The target is 2-amino-4-hydroxy-6-hydroxymethyldihydropteridine pyrophosphokinase from Myxococcota.

Target sequence: MNGRVVVLGLGSNLGDRLGHLQSAHRALDSAPHSVEAASRIFETEPVGPPQPHYLNAALRLRTGASLPELLSMIHAIERAAGRERRERWGPRTLDIDILWAEGETADEPGLVVPHPHLLDRAFALAPLLEVLFVAPAGYSARLAALGGPPPVVEGSLSLPK

Starting nanobody, numbered sequentially along the chain: QVQLAETGGGLVQPGGARTLSCAASESISNLMLMGWYRQAPGKPRELVAEILKNLLALYGDSLKGRFTISRDNAANTVNLQMNNLAPEDTALYYCNAELITGLRIDEYWGQGTQVTVSS

In silico complex, binder last:
């Protein structure tokens, strides 16, 4: 009820990939933000040069923050996640994208919501659909057209077990 | 137009401690975040720490828990407590801040304050 509902996409393909996603979850689940749901974790091949496979997931976030405020927080979390030193060009230790916002759009440089590639990327769309109570029209059909969801791996974004 | 002023730099002995302070021309509670970066000669600028509006503190990975960022509302500063300093901590330390106006995220930087750890 209170605050806006936003779906964030999470990705990591370097180091302790699951740990990076879990750390992002913890940082995002801090007042005034609340994580209402988390998707399963999917594993996907990277785009571009040879790199480790990505883990991808989505979070349904309820937040009192505006989209620019949320973007600023996301970038801060991404910066901090660069803890591991790399000897060469680095893939991403943590990527966080604003995929979708309930009843809201944005189209500014660096802040486009829904994400401009959401409907072209099964690794974003599949986890997003797991955390939406009512899917936008055409999203499920689009995922099917993309070949369906990527493989799911064992693990949870919250610190379980 | 946010102006940032760093203080607290100087020469320090190995193993020593130092607190850097960053004063802002606007109330720090109105800024989305404030943070500290450092740049040693010939190296890229790197994140040291940042503190967000909701008081979440985040740290760069090279610090080994030696640094703490905090807000001081009474002084209207964001402070970086640095402990157990080593020669590799020698750098120009910059304060930065982000202010959000509508859909824009504007970034501001201070002039920097030098911290030199004697070898």
């Amino acid at each position: 009820m209170n605050g806006r509902v936003v779906v964030l996409g999470l990705g990591s393909n370097l180091g302790d990939r699951l740990g990076h996603l879990q750390s992002a979850h913890r940082a995002l689940d801090s007042a005034p933000h609340s994580v209402e749901a988390a998707s399963r974790i999917f594993e996907t091949e990277p785009v571009g040069p040879p790199q480790p496979h990505y883990l991808n997931a989505a979070l349904r976030l309820r937040t009192g923050a505006s989209l620019p405020e949320l973007l600023s927080m996301i970038h801060a979390i991404e910066r901090a996640a660069g803890r591991e030193r790399r000897e060469r060009w680095g893939p991403r230790t943590l990527d966080i994208d604003i995929l979708w916002a309930e009843g809201e759009t944005a189209d500014e440089p660096g802040l486009v919501v829904p994400h401009p590639h959401l409907l072209d990327r099964a690794f974003a769309l599949a986890p997003l659909l797991e955390v939406l109570f009512v899917a936008p029209a055409g999203y499920s059909a689009r995922l099917a057209a993309l070949g369906g969801p990527p493989p799911v791996v064992e693990g949870s974004l919250s610190l379980p077990k | 137009q946010v102006q940032l002023a760093e203080t607290g730099g100087g020469l320090v002995q190995p193993g020593g401690a130092r607190t850097l302070s960053c004063a802002a021309s606007e109330s720090i509670s109105n800024l989305m975040l404030m943070g500290w970066y450092r740049q040693a000669p010939g190296k890229p600028r790197e994140l040291v720490a940042e503190i967000l509006k909701n008081l979440l503190a985040l740290y760069g990975d090279s610090l080994k828990g030696r640094f703490t960022i905090s807000r001081d509302n009474a002084a209207n500063t964001v402070n970086l407590q640095m402990n157990n300093l080593a020669p590799e901590d020698t750098a120009l330390y910059y304060c930065n801040a982000e202010l959000i106006t509508g859909l824009r995220i504007d970034e501001y930087w201070g002039q920097g304050t030098q911290v030199t750890v004697s070898s």

All structures and binding outcomes described here are computed predictions, not measurements.

## Mutant 1: position 105

Upon changing the binder's isoleucine 105 to leucine, the complex is predicted to form far less readily. In the starting design, our first baseline, Ile105 in CDR3 rests against the target's Pro68 and Leu71. With leucine, the binder cannot be placed reliably. The two side chains are equal in size, so isoleucine's branching near the backbone probably matters. The edit is dropped.

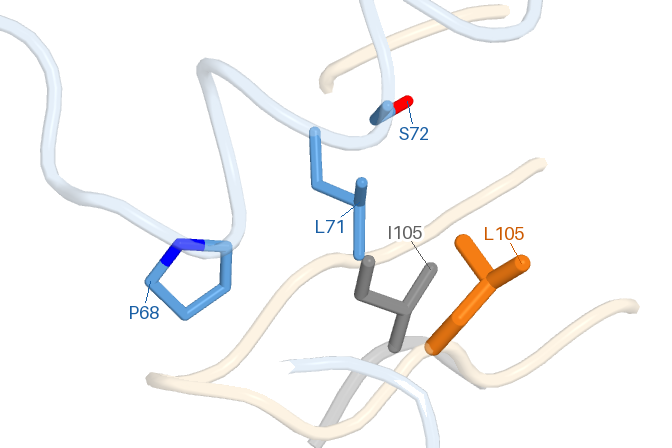
Isoleucine 105 (gray) to leucine (orange), overlaid on the baseline pose, with target Pro68, Leu71 and Ser72 in blue. Dashes in these pictures mark polar contacts in a single prediction; the text follows the consensus of the predictions, so the two can differ.

## Mutant 2: position 103

The leucine 103 to tyrosine mutant is a stronger predicted binder than the baseline. Leucine at this CDR3 position touches target Pro68 and Glu108. Tyrosine keeps both and also reaches Ala106 and Leu111 on the target's strands, suggesting that the broad ring covers surface that leucine leaves bare. This mutant becomes the baseline.

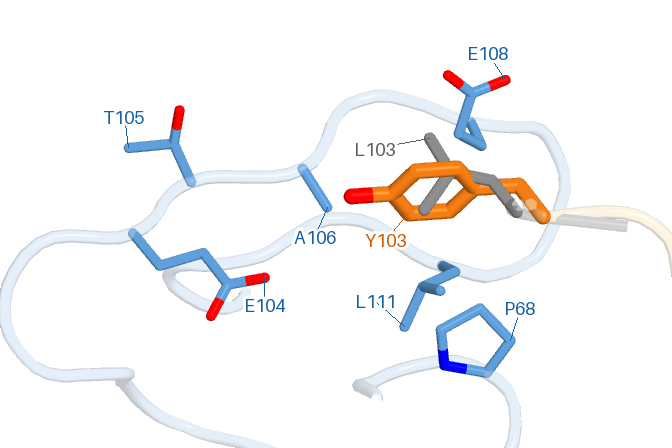
Leucine 103 to tyrosine, with target Pro68, Ala106, Glu108 and Leu111.

## Mutant 3: positions 56 and 58

With leucine 56 to methionine and leucine 58 to tyrosine, both in CDR2, predicted affinity is lower than the baseline's. Met56 gives up leucine's contact with target Ala27, while Tyr58 still lies against target Ala76, Ile77 and Ala80. Some packing is gained elsewhere, but the salt bridge from binder Glu98 to target Arg79 disappears. The two edits' effects cannot be separated here, and neither is kept.

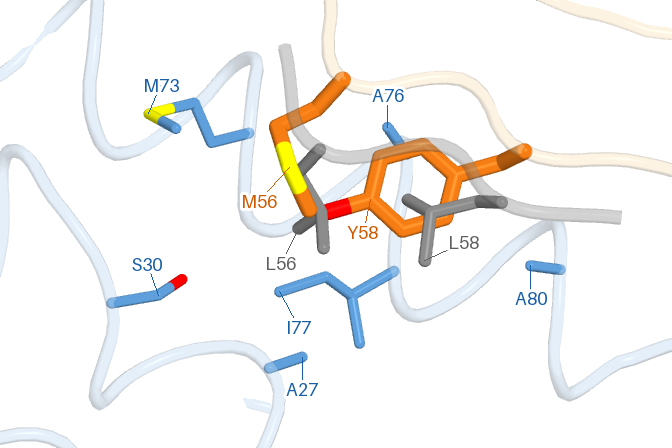
Leucine 56 to methionine and leucine 58 to tyrosine, with target Ala27, Ala76, Ile77 and Ala80.

## Mutant 4: positions 32 and 55

Here methionine 32 to asparagine and leucine 55 to glycine are examined. Predicted binding is enhanced. In CDR1, Met32 leans on target Glu69 and Ser72, whereas Asn32 hydrogen-bonds to Ser72. Position 55, in CDR2, has no lasting target contact before or after.

A small amide may suit this polar patch, and glycine may ease the loop's turn, but neither edit is tested alone. The gain comes despite lost salt bridges from binder Lys53 to target Glu69 and from binder Glu98 to target Arg79. Both edits enter the baseline.

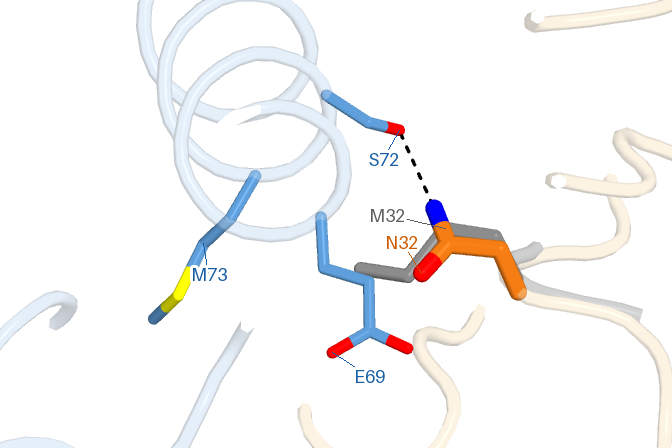
Methionine 32 to asparagine, with target Glu69, Ser72 and Met73.

## Mutant 5: position 58

Note on leucine 58 to tyrosine, now alone: predicted binding goes down sharply. Leu58 fits against Ala76, Ile77 and Ala80 on a target helix, and the mutant has no dependable pose. The ring may suit this hydrophobic patch less well. Yet tyrosine does fit there in mutant 3, so its cost seems to depend on the surrounding sequence. Leu58 stays.

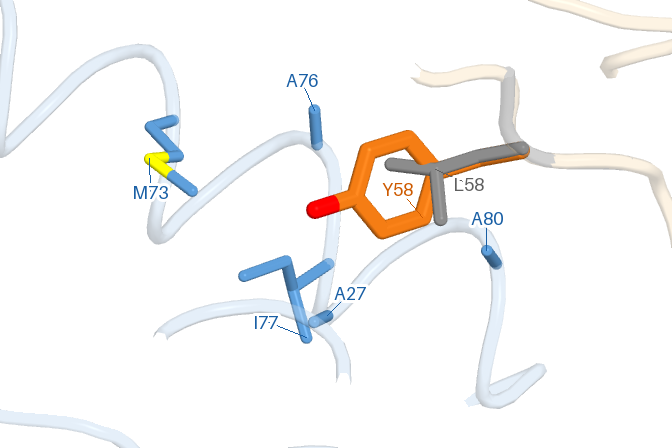
Leucine 58 to tyrosine, overlaid on the baseline pose near target Ala76, Ile77 and Ala80.

## Mutant 6: positions 52 and 100

Upon changing leucine 52 to tyrosine and isoleucine 100 to aspartate, the modelled complex forms much less readily. In the baseline, Leu52 in CDR2 contacts target Met73, and Ile100 in CDR3 covers target Pro68 and Glu69. The mutant's placement is uncertain. Tyrosine could crowd the helix, and aspartate could repel Glu69. Either might be responsible, and both are discarded.

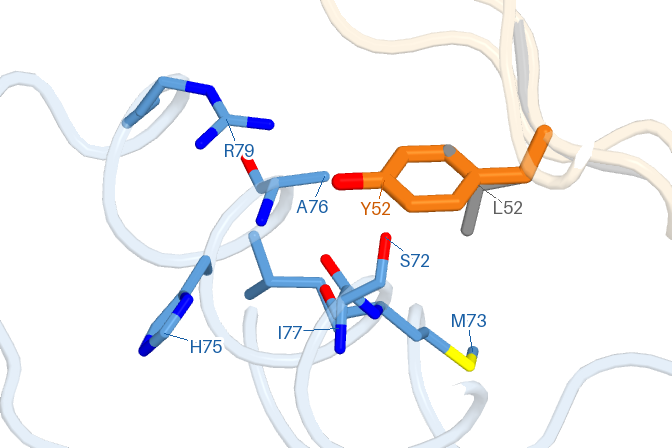
Leucine 52 to tyrosine, overlaid on the baseline pose near target Ser72, Met73 and Ala76.

## Mutant 7: position 103

The tyrosine 103 to tryptophan mutant is about equal to the baseline in predicted binding. Both rings meet target Pro68, Ala106, Glu108 and Leu111. The site appears to reward an aromatic face, with no special need for tyrosine's hydroxyl and no benefit from the larger ring. The baseline keeps Tyr103.

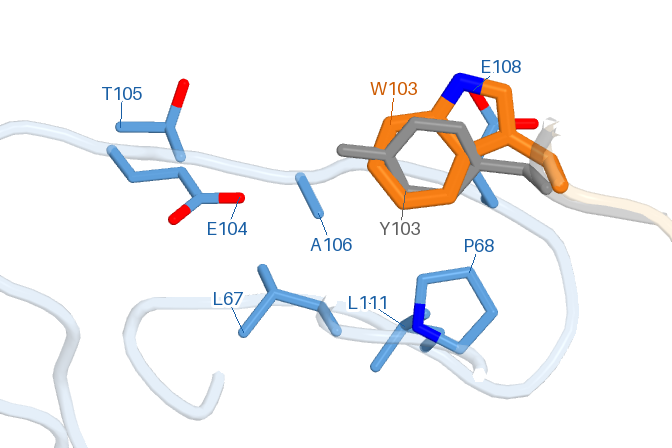
Tyrosine 103 to tryptophan, with target Pro68, Ala106, Glu108 and Leu111.

## Mutant 8: position 102

For glycine 102 to methionine, computed affinity is far lower than the baseline's. Gly102 in CDR3 only grazes target Pro68, yet the mutant finds no convincing way to dock. Contacts do not explain this result. Glycine may allow a backbone bend that positions its neighbor Tyr103, and it is retained.

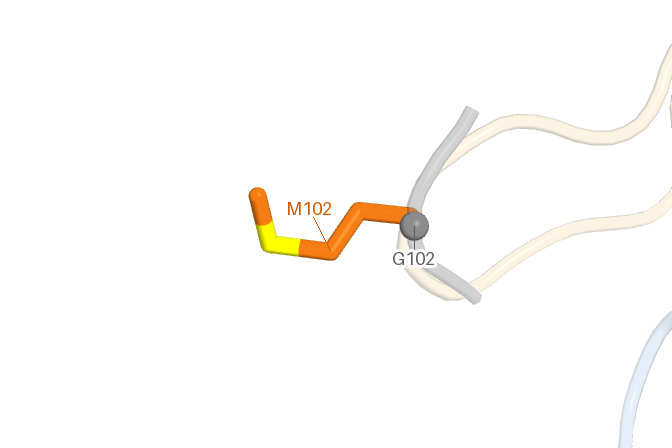
Glycine 102 to methionine, with no target residue near enough to draw.

## Mutant 9: positions 33 and 100

Here leucine 33 to glutamine and isoleucine 100 to proline are examined. Predicted binding is greatly diminished. Either residue at position 33, in CDR1, only brushes target Ser72, Ala76 and Arg79. Pro100 keeps isoleucine's contact with target Glu69 but loses Pro68.

Binder Asn32 gains contacts and binder Lys53 recovers its salt bridge, so added contacts need not mean a better design. Proline may distort CDR3, or glutamine may disturb the binder's own packing. Neither edit is kept.

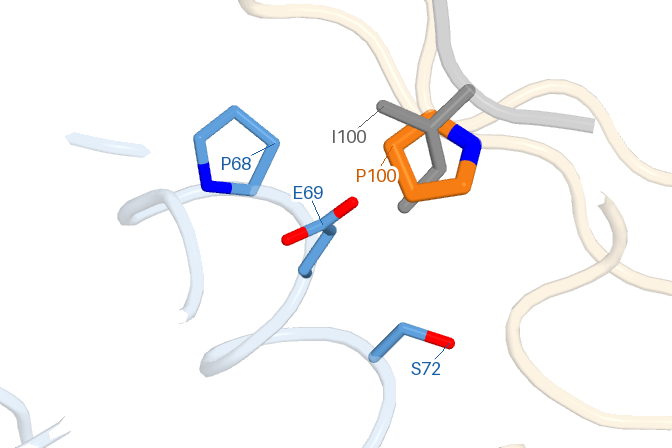
Isoleucine 100 to proline, with target Pro68, Glu69 and Ser72.

## Mutant 10: positions 58 and 105

Note on leucine 58 to histidine with isoleucine 105 to leucine: expected binding falls steeply. The baseline sets Leu58 against target Ala76, Ile77 and Ala80, and Ile105 against target Pro68. No trustworthy arrangement emerges for the mutant. Leu105 is already damaging alone in mutant 1, so we learn little about the more polar histidine. The baseline stands.

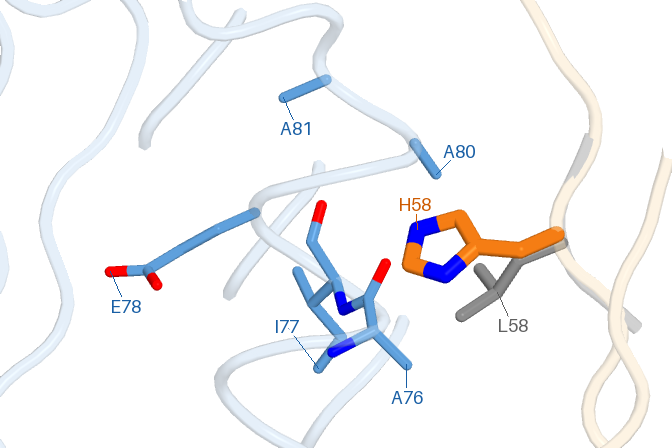
Leucine 58 to histidine, overlaid on the baseline pose near target Ala76, Ile77 and Ala80.

## Mutant 11: positions 32 and 98

Upon changing asparagine 32 to valine and glutamate 98 to tyrosine, the complex is expected to form far less readily. Asn32 and the CDR3 residue Glu98 both hydrogen-bond to target Ser72 in the baseline, while the mutant's pose is unresolved. Valine's side chain cannot make such a bond, and tyrosine replaces a charged group with a bulky ring. Disrupting the bonds to Ser72 is a plausible cause. Both edits are dropped.

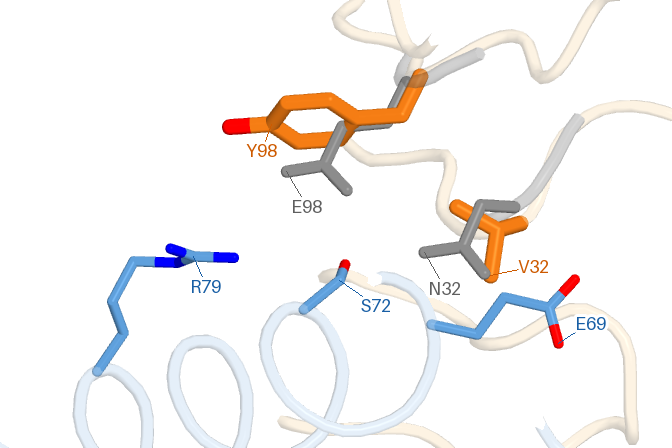
Asparagine 32 to valine and glutamate 98 to tyrosine, overlaid on the baseline pose near target Glu69, Ser72 and Arg79.

## Mutant 12: position 52

The leucine 52 to lysine mutant is predicted to be a much weaker binder than the baseline. Leu52 makes a nonpolar contact with target Met73, and with lysine the binder has no reliable position. Burying a charge beside methionine is probably costly. Leu52 stays.

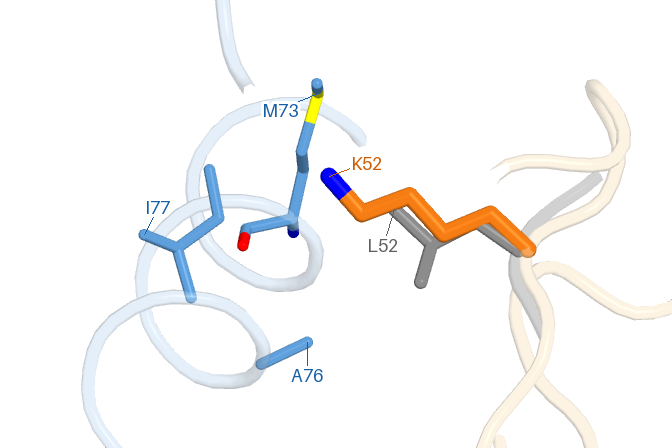
Leucine 52 to lysine, overlaid on the baseline pose near target Met73, Ala76 and Ile77.

## Mutant 13: positions 32 and 103

With asparagine 32 to phenylalanine and tyrosine 103 to leucine, modelled affinity is far below the baseline's. Phe32 lies against target Glu69 and Ser72 without asparagine's hydrogen bond, and Leu103 no longer reaches target Ala106 or Leu111. In CDR2, Asn54 loses its hydrogen bond to target Ser30, and Leu56 leaves target Ala27. Undoing mutant 2 probably contributes, though each edit's share is unknown. Neither is kept.

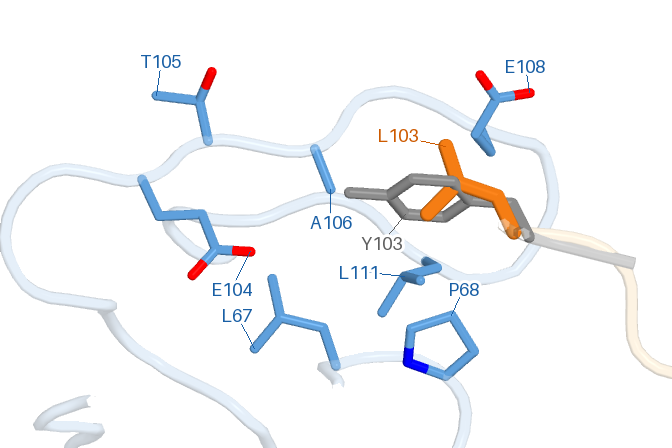
Tyrosine 103 to leucine, with target Pro68, Ala106, Glu108 and Leu111.

## Mutant 14: positions 58 and 98

Here leucine 58 to isoleucine and glutamate 98 to tyrosine are examined. Computed binding is severely reduced. With no credible pose, we cannot follow Leu58's contacts with the target helix or Glu98's bond to target Ser72. Tyr98 also appears in mutant 11, which makes it a suspect, but it is never tested alone and isoleucine's shape could matter too. The baseline is unchanged.

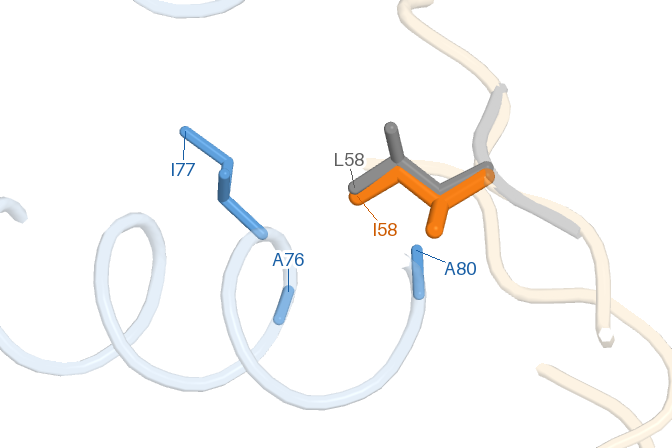
Leucine 58 to isoleucine, overlaid on the baseline pose near target Ala76, Ile77 and Ala80.

## Mutant 15: position 102

Note on glycine 102 to phenylalanine: predicted binding drops sharply. Glycine has only a glancing contact with target Pro68 to lose, but the binder again cannot be placed with confidence. Methionine and phenylalanine fare alike, suggesting that the loop needs glycine's flexibility or small size. The edit is discarded.

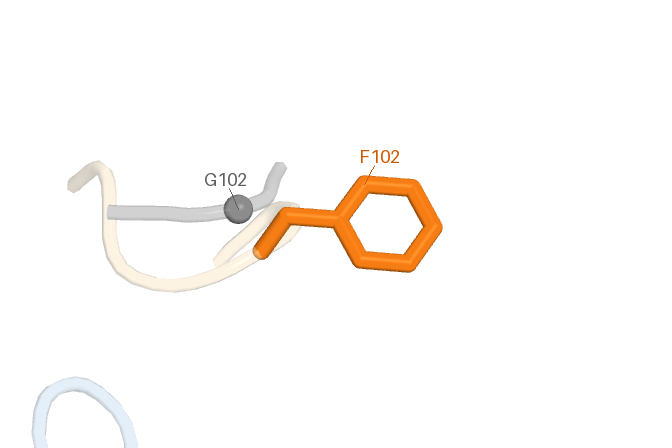
Glycine 102 to phenylalanine, overlaid on the baseline pose, with no target residue near enough to draw.

## The final design

The best design is mutant 4, which carries methionine 32 to asparagine, leucine 55 to glycine and leucine 103 to tyrosine. Its predicted binding is far better than the starting design's, and its interface is modelled with confidence.

Final sequence: QVQLAETGGGLVQPGGARTLSCAASESISNLNLMGWYRQAPGKPRELVAEILKNGLALYGDSLKGRFTISRDNAANTVNLQMNNLAPEDTALYYCNAELITGYRIDEYWGQGTQVTVSS

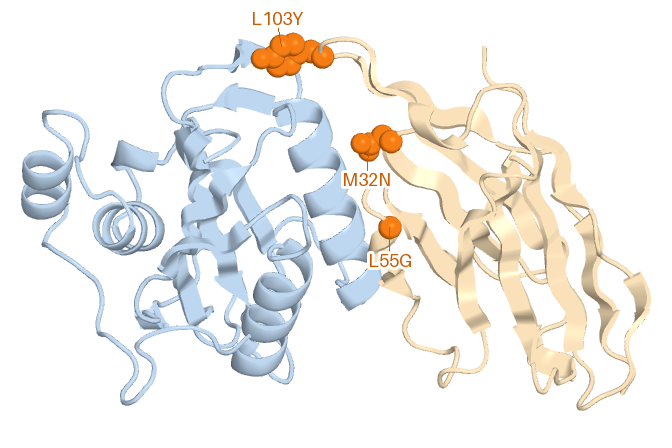
The final complex, with the target in pale blue, the binder in pale orange and the changed side chains as orange spheres.

## What this target wants

The predictions favor an aromatic residue at binder position 103, tyrosine or tryptophan, spanning target Pro68, Ala106, Glu108 and Leu111. Around it they favor Ile100 and Ile105 against target Pro68, and glycine at 102. In CDR2, leucines at 52, 56 and 58 cover the target's nonpolar Met73, Ala27, Ala76, Ile77 and Ala80.

Polar side chains complete the modelled interface. Binder Asn32, favored together with Gly55, joins binder Glu98 in hydrogen-bonding to target Ser72. Binder Tyr37 and Glu50 hold target Arg79, and binder Asn54 bonds to target Ser30 and the Ala31 backbone, although no edit tests these three positions.

The predictions disfavor leucine at 105, lysine at 52, tyrosine at 58 and large side chains at 102. On the weaker evidence of paired edits, they also discourage tyrosine at 52 or 98, aspartate or proline at 100, and hydrophobic replacements for Asn32.